Redesigning an antibody against a STAS/SEC14 domain protein

The target is a STAS/SEC14 domain-containing protein from Methylococcaceae.

Target sequence (residues named without a prefix): MSYQLIKSFDSESWIKLSGKLTVHDFQELQSLAKLSLERFGQFRLLVELDGFQGWSREPGWEDSFFIEEDGNQISRIAFIGDEHWKDDVYMFTGKPMRKTAIEFFSQEQFVQAKAWLSEKNAHSIFLE

Starting antibody Fv (heavy chain H: and light chain L:, each numbered sequentially): VH: QVQLVQSGAEVKKPGASVKVSCKASGYTLKNVLFHWVRQAPGQGLEWMGRIFLRLGDTKYAPRLQDRVTMTRDTSTSTVYMELSSLRSEDTAVYYCARNGFLGFSEDDYWGQGTTVTVSS VL: DVVMTQSPLSLPVTLGQPASISCKSSQSLLYYSGFNYLNWFQQRPGQSPRRLIYEVSYRASGVPDRFSGSGSGTDFTLKISRVEAEDVGVYYCMQTFGHRWTFGQGTRLEIK

Predicted complex (target, then binder):
């Protein structure tokens, strides 16, 4: 299993990614997000990259889309990890073309990432 | 089966520009990277840059970044490489290559190559 | 900028004999996760390049098991256990960190 659920409360979940993320595990994470969106109308996700090795080399990634077709229902995603993953994460999530707030933090910025994730965005669209 | 088909050979004069196209025939997905690699006669492979089809985001080799521009058309699964201010040392075969999902697919597809000749 | 240095640049080999190609990176390709961004490519005469090895040691689809890769950090090796006539061509190591490709100079493999 390439992810570990660390904490889940209300519309917020914290996960840790280790090794190579698989298509199957990504589909499970999308199911988690979908359930939270159905129950609470929003979802906030903290993703820690700890010993992360990227994505598995298997079929199915090219057809796998991050949840975005329902008008940016996921509120915020905070990634924490080694900065060399930042560009990959932004390409994977489609950050430049989404309304979901997506930010990447270094390991030293864990407290800042948690604070940012909990921030109530009355005007989040105006923040880019 | 995906095939990459490149535009035909070009003969150019120094100072001109060339634009080479690379079209994925068959089915292709948007979460893929296209790379451009050139090879001067008798020489090794030189990476020129890459473009992410979905977002249009680019990275260029520092040696070429002032002269190279890559663009794409997602509706036709086509990428373009334009090299300006051509010099005789730009004479080469220009390849496009599709690297799968974020470079983590084990499958690569390469175009047939486009010969660009720069001569006065 | 990462520089990839291959040796030898020219490799004459007798059919059926082993071959070995070295590739050195100017920077470590080993990251905290243990991941290495090292690949090997083959270009047969008159053809486009094709991938042989990814992530140091994994063979790409359709690559014979006589090809093997090893190494870590800055030092990498491609081995062919028994050279066949179809193996003639130029071999390149390549790093892919940050979705930037850097090729070695190439090693031309020829049959004696």
């Amino acid at each position: 299993m390439s992810y570990q659920l660390i904490k889940s409360f209300d519309s917020e979940s914290w996960i840790k990614l280790s090794g190579k993320l698989t298509v199957h595990d990504f589909q499970e994470l999308q199911s988690l997000a979908k359930l939270s969106l159905e129950r609470f109308g929003q979802f906030r996700l903290l993703v820690e990259l700890d010993g992360f090795q990227g994505w598995s080399r298997e079929p199915g990634w090219e057809d796998s889309f991050f949840i975005e077709e329902d008008g940016n229902q996921i509120s915020r995603i905070a990634f924490i990890g080694d900065e060399h993953w930042k560009d990959d994460v932004y390409m994977f999530t489609g950050k430049p073309m989404r309304k979901t707030a997506i930010e990447f933090f270094s390991q030293e910025q864990f407290v800042q990432a948690k604070a940012w994730l909990s921030e109530k965005n009355a005007h989040s669209i105006f923040l880019e | 089966q995906v095939q990459l088909v490149q535009s035909g050979a070009e003969v150019k004069k120094p100072g001109a520009s060339v634009k080479v196209s690379c079209k994925a025939s068959g089915y292709t997905l948007k979460n893929v990277l296209f790379h451009w690699v050139r090879q001067a006669p008798g020489q090794g492979l030189e990476w020129m840059g890459r473009i992410f089809l979905r977002l249009g985001d680019t990275k260029y080799a520092p040696r070429l970044q002032d002269r190279v521009t890559m663009t794409r058309d997602t509706s036709t699964s086509t990428v373009y490489m334009e090299l300006s201010s051509l010099r005789s040392e730009d004479t080469a075969v220009y390849y496009c290559a599709r690297n799968g999902f974020l470079g983590f697919s084990e499958d690569d597809y390469w175009g047939q190559g486009t010969t660009v000749t720069v001569s006065s | 900028d990462v520089v990839m240095t291959q040796s030898p640049l020219s490799l004459p080999v007798t059919l059926g004999q082993p071959a070995s190609i070295s590739c050195k990176s100017s920077q470590s390709l080993l990251y905290y996760s243990g991941f290495n961004y090292l690949n090997w490519f083959q270009q047969r005469p008159g053809q486009s390049p094709r991938r042989l090895i990814y992530e140091v040691s994994y063979r790409a689809s359709g690559v014979p098991d006589r090809f093997s890769g090893s190494g870590s950090g800055t030092d990498f090796t491609l081995k062919i256990s028994r050279v066949e006539a179809e193996d003639v061509g130029v071999y390149y190591c390549m790093q892919t960190f940050g979705h930037r490709w850097t090729f070695g100079q190439g090693t031309r493999l020829e049959i004696k």

All structures and changes in binding here come from prediction, not measurement.

The first mutant, H:L29→F/H:R50→T/L:F35→Y, is predicted to bind far worse than the starting design, which remains the reference, the best design so far. In the reference, H:L29 in CDR-H1 rests against E62 and D63, H:R50 in CDR-H2 grazes M91, and L:F35 in CDR-L1 grazes K20 and Q53. The mutant cannot be placed reliably on the target, so its contacts offer no explanation.

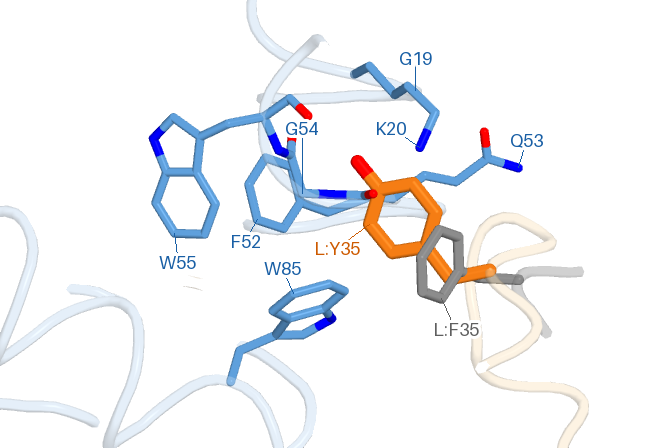
L:F35→Y near K20 and Q53, laid onto the reference pose, with the old side chain gray, the new one orange and target residues blue. Each close-up shows one of several predicted models, with close polar atoms joined by dashes; a bond that most other predictions lack is treated as absent in the text.

H:F104→L/L:F35→Y/L:F97→L ranks about level with the reference and is not kept. In CDR-H3, H:F104 lies against G54, W55 and W85; the smaller leucine retains W55 and adds a backbone hydrogen bond to R57. L:Y35 settles against K20, while position L:97 in CDR-L3 only brushes H84 with either side chain. H:L55 loses P96, so gains and losses may cancel.

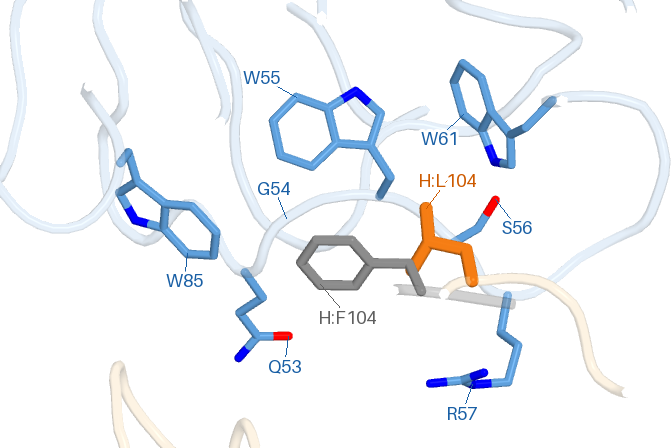
H:F104→L beside target residues W55, R57 and W85.

With H:L29→R/H:F104→W/L:S33→L, predicted binding is essentially unchanged, and the reference stands. H:R29 forms a salt bridge with E62, H:W104 spreads over W55, R57 and W61, and L:L33 trades a backbone hydrogen bond to Q53 for contact with G51. However, H:G103 and H:S105 lose their backbone hydrogen bonds to R57, perhaps the price of fitting a bulky tryptophan between them.

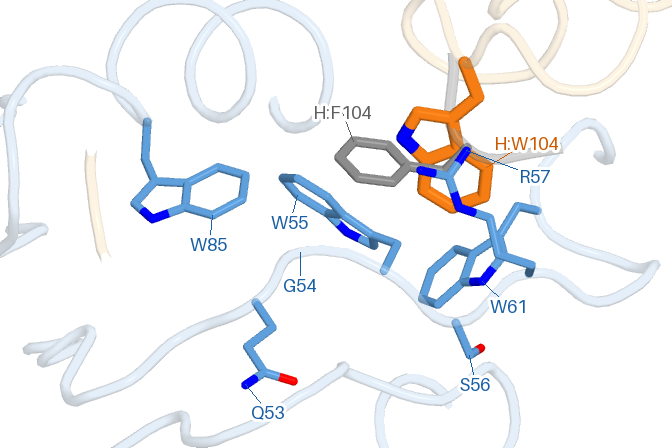
H:F104→W among target residues W55, R57 and W61.

H:F52→H/H:E106→P/L:F35→Y is a poorer predicted binder and is dropped. H:F52 in CDR-H2 originally contacts M91, and H:E106 in CDR-H3 just reaches R57. Polar histidine may suit methionine less well, and proline could constrain the loop, but there is no dependable model of this complex to check either idea.

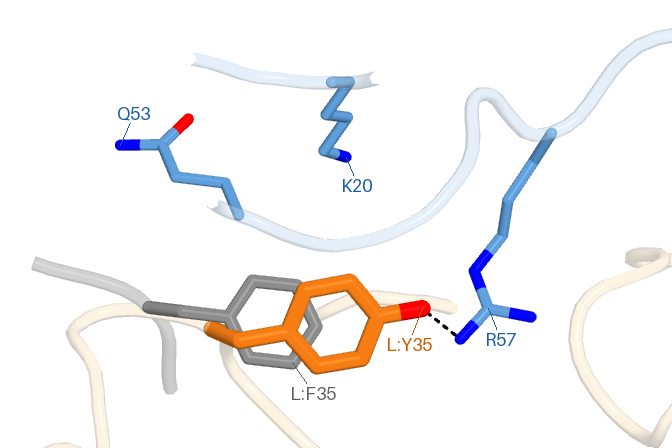
L:F35→Y with target residues K20, Q53 and R57.

H:L55→F/H:D57→S/L:F35→Y is predicted to bind better and becomes the reference. In CDR-H2, H:L55 touches P96 and M97, whereas phenylalanine nestles among F66, E68, T93, G94 and R98. H:S57 lightly meets M91, K95 and M97, where aspartate has no lasting contact, and the new hydroxyl lets L:Y35 hydrogen-bond to K20. Elsewhere, H:N31 gains hydrogen bonds to the backbone of W61 and E62. Since L:F35→Y also appears in mutants that fail to improve, CDR-H2 is the likelier source of the gain, though no substitution is isolated.

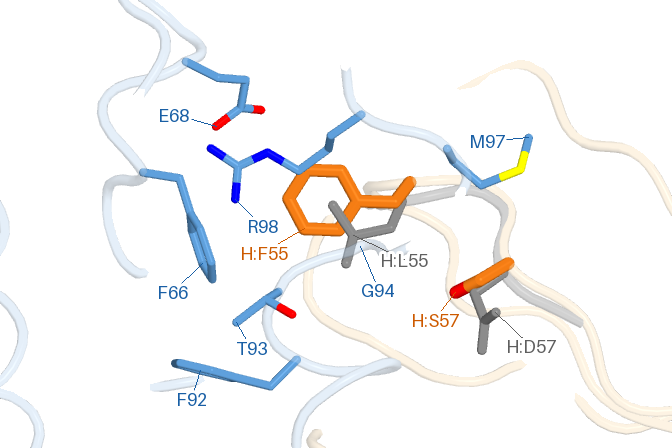
H:L55→F/H:D57→S near F66, G94, M97 and R98, with the old binder laid onto the new pose.

H:F52→Y/H:F101→I/H:F104→L ranks far better, and all three substitutions are carried forward. H:Y52 keeps an aromatic ring on M91. H:I101 holds F92 but gives up W55 and W61, both of which H:L104 now covers. H:G103 recovers the backbone hydrogen bond to R57 lost in the previous step, and L:Y31 gains a hydrogen bond to D88, although H:K59 loses its salt bridge with D87. Smaller, branched side chains may let CDR-H3 fit this aromatic surface more closely, but the credit belongs to the set.

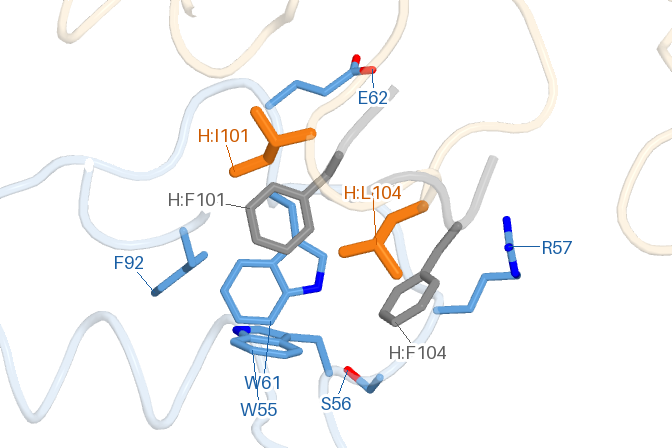
H:F101→I/H:F104→L beside target residues W55, W61 and F92.

H:L29→Y/L:Y31→D/L:Y32→H is expected to make little difference and is not adopted. H:Y29 contacts E62 and D63 as leucine does. In CDR-L1, L:D31 gives up tyrosine's contact with W85 and its hydrogen bonds to D88 and the H84 backbone, while L:H32 keeps H84 but loses W85. The contacts do not explain why these losses cost so little.

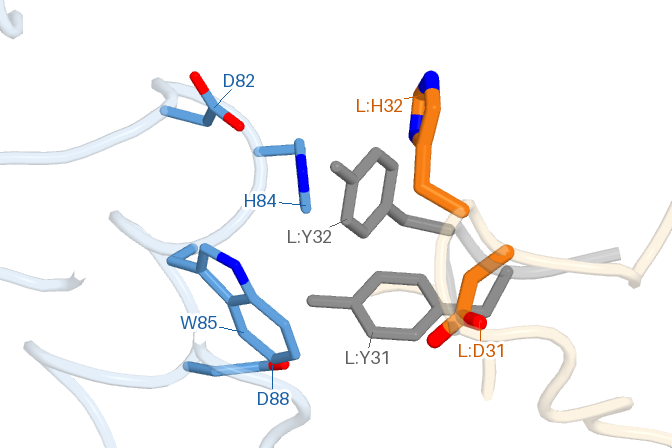
L:Y31→D/L:Y32→H near target residues H84, W85 and D88.

H:L29→Y/L:Y32→H/L:Y37→R also ranks about the same, leaving the reference in place. H:Y29 again lies on E62 and D63, and L:H32 exchanges W85 contact for a hydrogen bond to H84. In CDR-L1, L:Y37 hardly reaches D88, but positively charged arginine forms a salt bridge with it. That gain may be offset as H:V32 loses E62 and L:Y35 loses its hydrogen bond to K20.

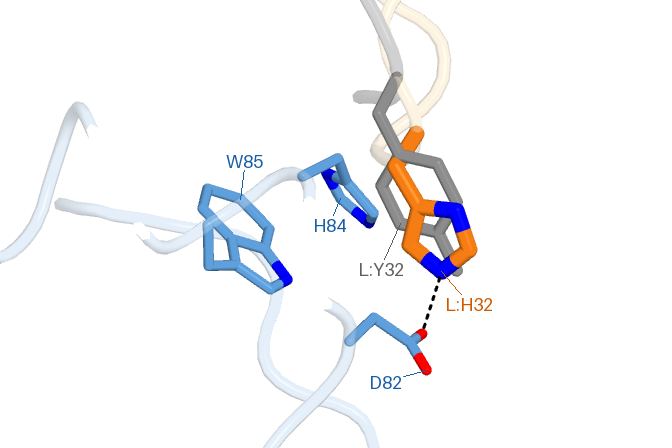
L:Y32→H beside target residues D82, H84 and W85.

H:F55→I/H:G103→Q/L:Y32→R is expected to hurt greatly and is discarded. No trustworthy pose emerges, so only the old contacts offer clues. Isoleucine may not fill the site around F66 and G94, and arginine removes the ring lying on H84 and W85. Glutamine may also disfavor the backbone shape that lets H:G103 bond to R57.

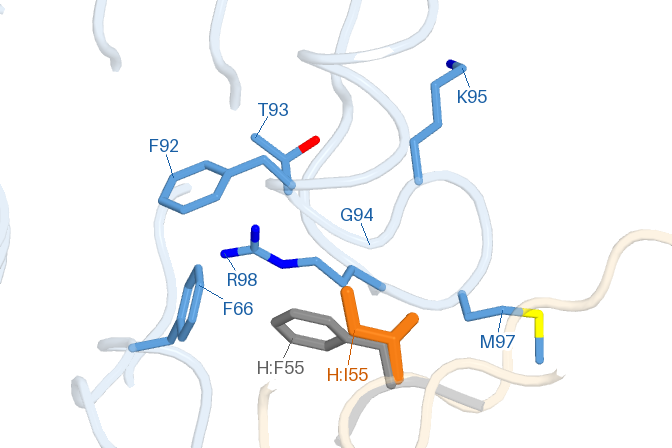
H:F55→I near F66, T93, G94 and R98, laid onto the reference pose.

H:F55→Y/L:Y32→H/L:H99→S is a much poorer predicted binder and is set aside. H:Y55 hydrogen-bonds to E68 but leaves F66 and T93, and L:H32 only skims H84, W85 and D88. In CDR-L3, L:H99 lies against D87, D88 and M91 and hydrogen-bonds to D88; the short serine merely grazes M91. H:N31 also loses its bonds to W61 and E62, so the damage probably spans both chains.

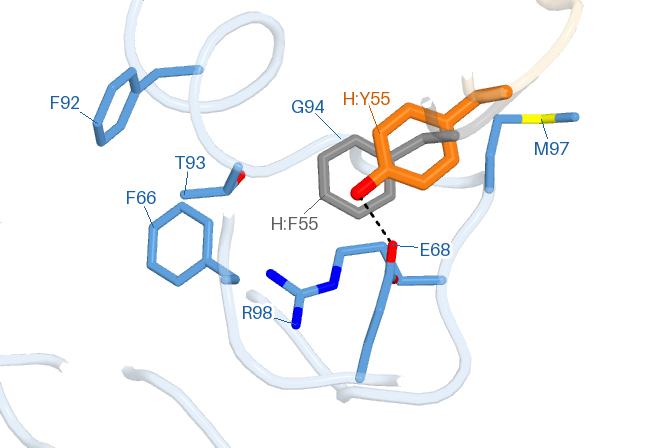
H:F55→Y among target residues F66, E68, G94 and R98.

H:N31→G/H:G56→F/L:Y32→G ranks far worse, and the reference holds. In CDR-H1, H:N31 hydrogen-bonds to the backbone of W61, E62 and S64, whereas glycine just brushes F65. H:F56 in CDR-H2 finds no stable partner, and L:G32 loses the packing on H84 and W85. The pose shifts, bringing H:R54 near the like-charged R98. Stripping away two anchoring side chains plausibly allows that drift.

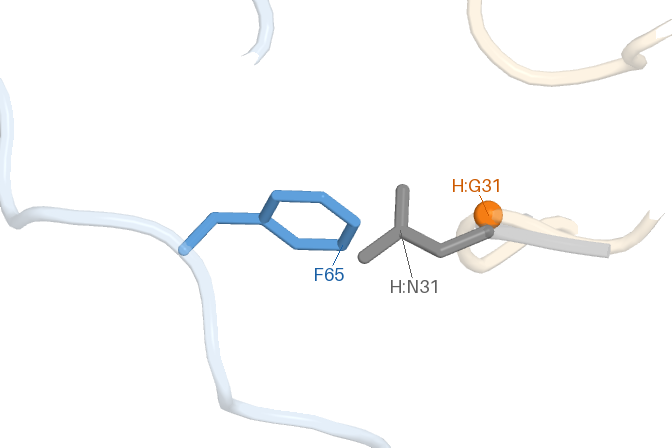
H:N31→G near target residue F65, with the old binder laid onto the new pose.

H:Y27→N/H:L29→Y/L:Y37→R is a better predicted binder and takes over as the reference. H:N27 in CDR-H1 gives up a faint contact with D63, H:Y29 keeps E62 and D63, and L:R37 again pairs with D88. L:H99 adds a hydrogen bond to the D87 backbone, while L:Y35 loses its bond to K20. The latter two substitutions bring no gain alongside L:Y32→H, so retaining L:Y32 or introducing H:N27 may matter, though H:N27 has no steady contact to explain a benefit.

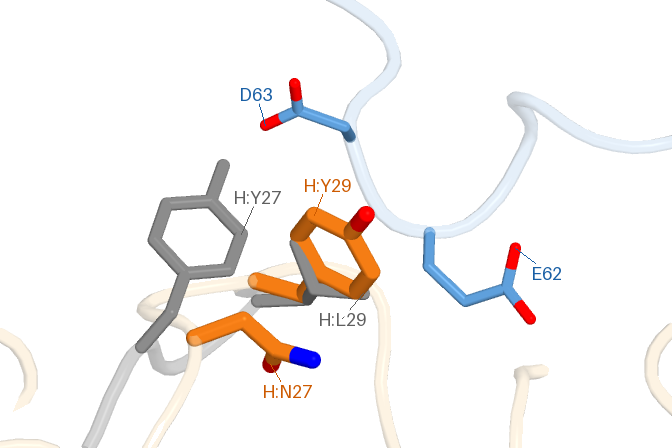
H:Y27→N/H:L29→Y with target residues E62 and D63.

H:N31→G/H:V32→Q/H:G56→E is predicted to bind much worse and is not kept. It removes the asparagine that grips the target backbone, replaces a valine resting on E62, and adds a charge where glycine grazes M97. The modelled complex is too uncertain to interpret, but loss of H:N31 is again a suspect, as is any side chain at H:56.

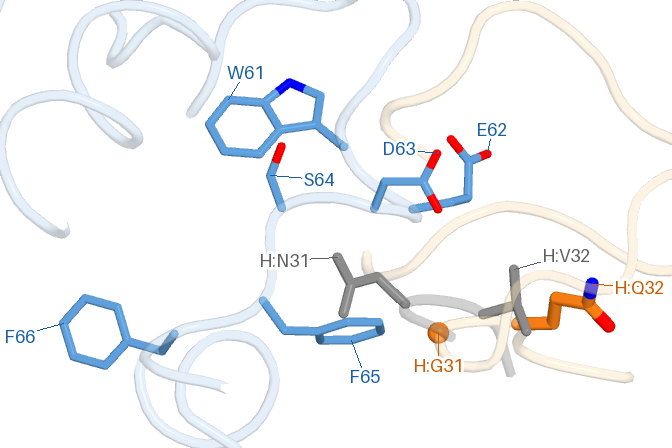
H:N31→G/H:V32→Q beside the target segment from W61 to F66.

H:N31→K/H:I101→F/H:G103→D ranks far worse, so the reference is unchanged. H:K31 touches E62 but makes none of asparagine's hydrogen bonds. H:F101 regains W55 and W61, and H:D103 loses the backbone bond to R57, which passes to H:L104. Both H:R54 and H:F55 come away from F66. The added aromatic contact apparently cannot make up for these losses.

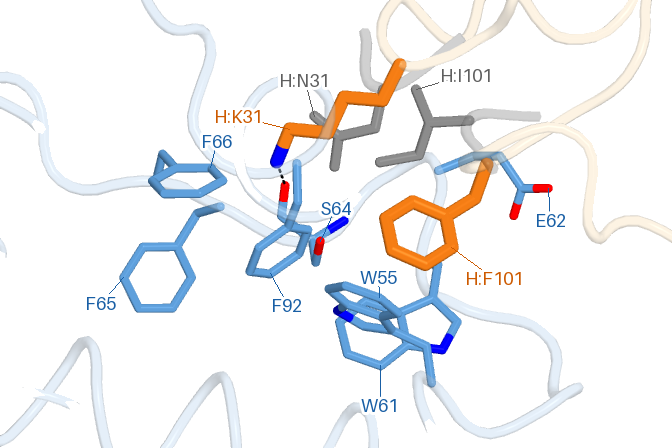
H:N31→K/H:I101→F near target residues W55, W61, E62 and F92.

The best design overall carries H:Y27→N/H:L29→Y/H:F52→Y/H:L55→F/H:D57→S/H:F101→I/H:F104→L/L:F35→Y/L:Y37→R. It is predicted to bind far better than the start, and its interface is modelled with confidence.

Final sequence: VH: QVQLVQSGAEVKKPGASVKVSCKASGNTYKNVLFHWVRQAPGQGLEWMGRIYLRFGSTKYAPRLQDRVTMTRDTSTSTVYMELSSLRSEDTAVYYCARNGILGLSEDDYWGQGTTVTVSS VL: DVVMTQSPLSLPVTLGQPASISCKSSQSLLYYSGYNRLNWFQQRPGQSPRRLIYEVSYRASGVPDRFSGSGSGTDFTLKISRVEAEDVGVYYCMQTFGHRWTFGQGTRLEIK

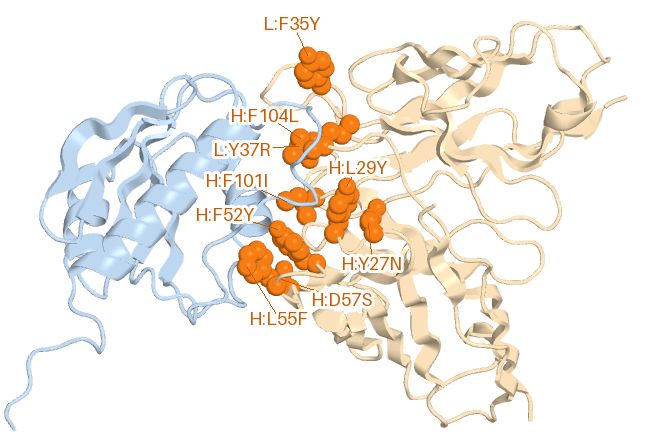
The final complex, with the target pale blue, the binder pale orange and side chains that differ from the start as orange spheres.

For this target, the predictions favor a hydrophobic center: branched aliphatic side chains at H:101, H:102 and H:104 against W55, W61, M91 and F92, tyrosine at H:52 on M91, and phenylalanine at H:55 among F66, T93, G94 and R98. Around it they favor well-placed polar partners: H:N31 for the backbone from W61 to S64, H:G103 and L:E55 for R57, and L:R37 and L:H99 for D88. Position H:29 appears more tolerant, with leucine, arginine and tyrosine all reaching E62.

The substitutions to avoid are those that replace H:N31 or H:F55, shorten L:H99, or add side chains at H:G56 or H:G103. Each appears only alongside other substitutions, so these warnings are inferences from combinations.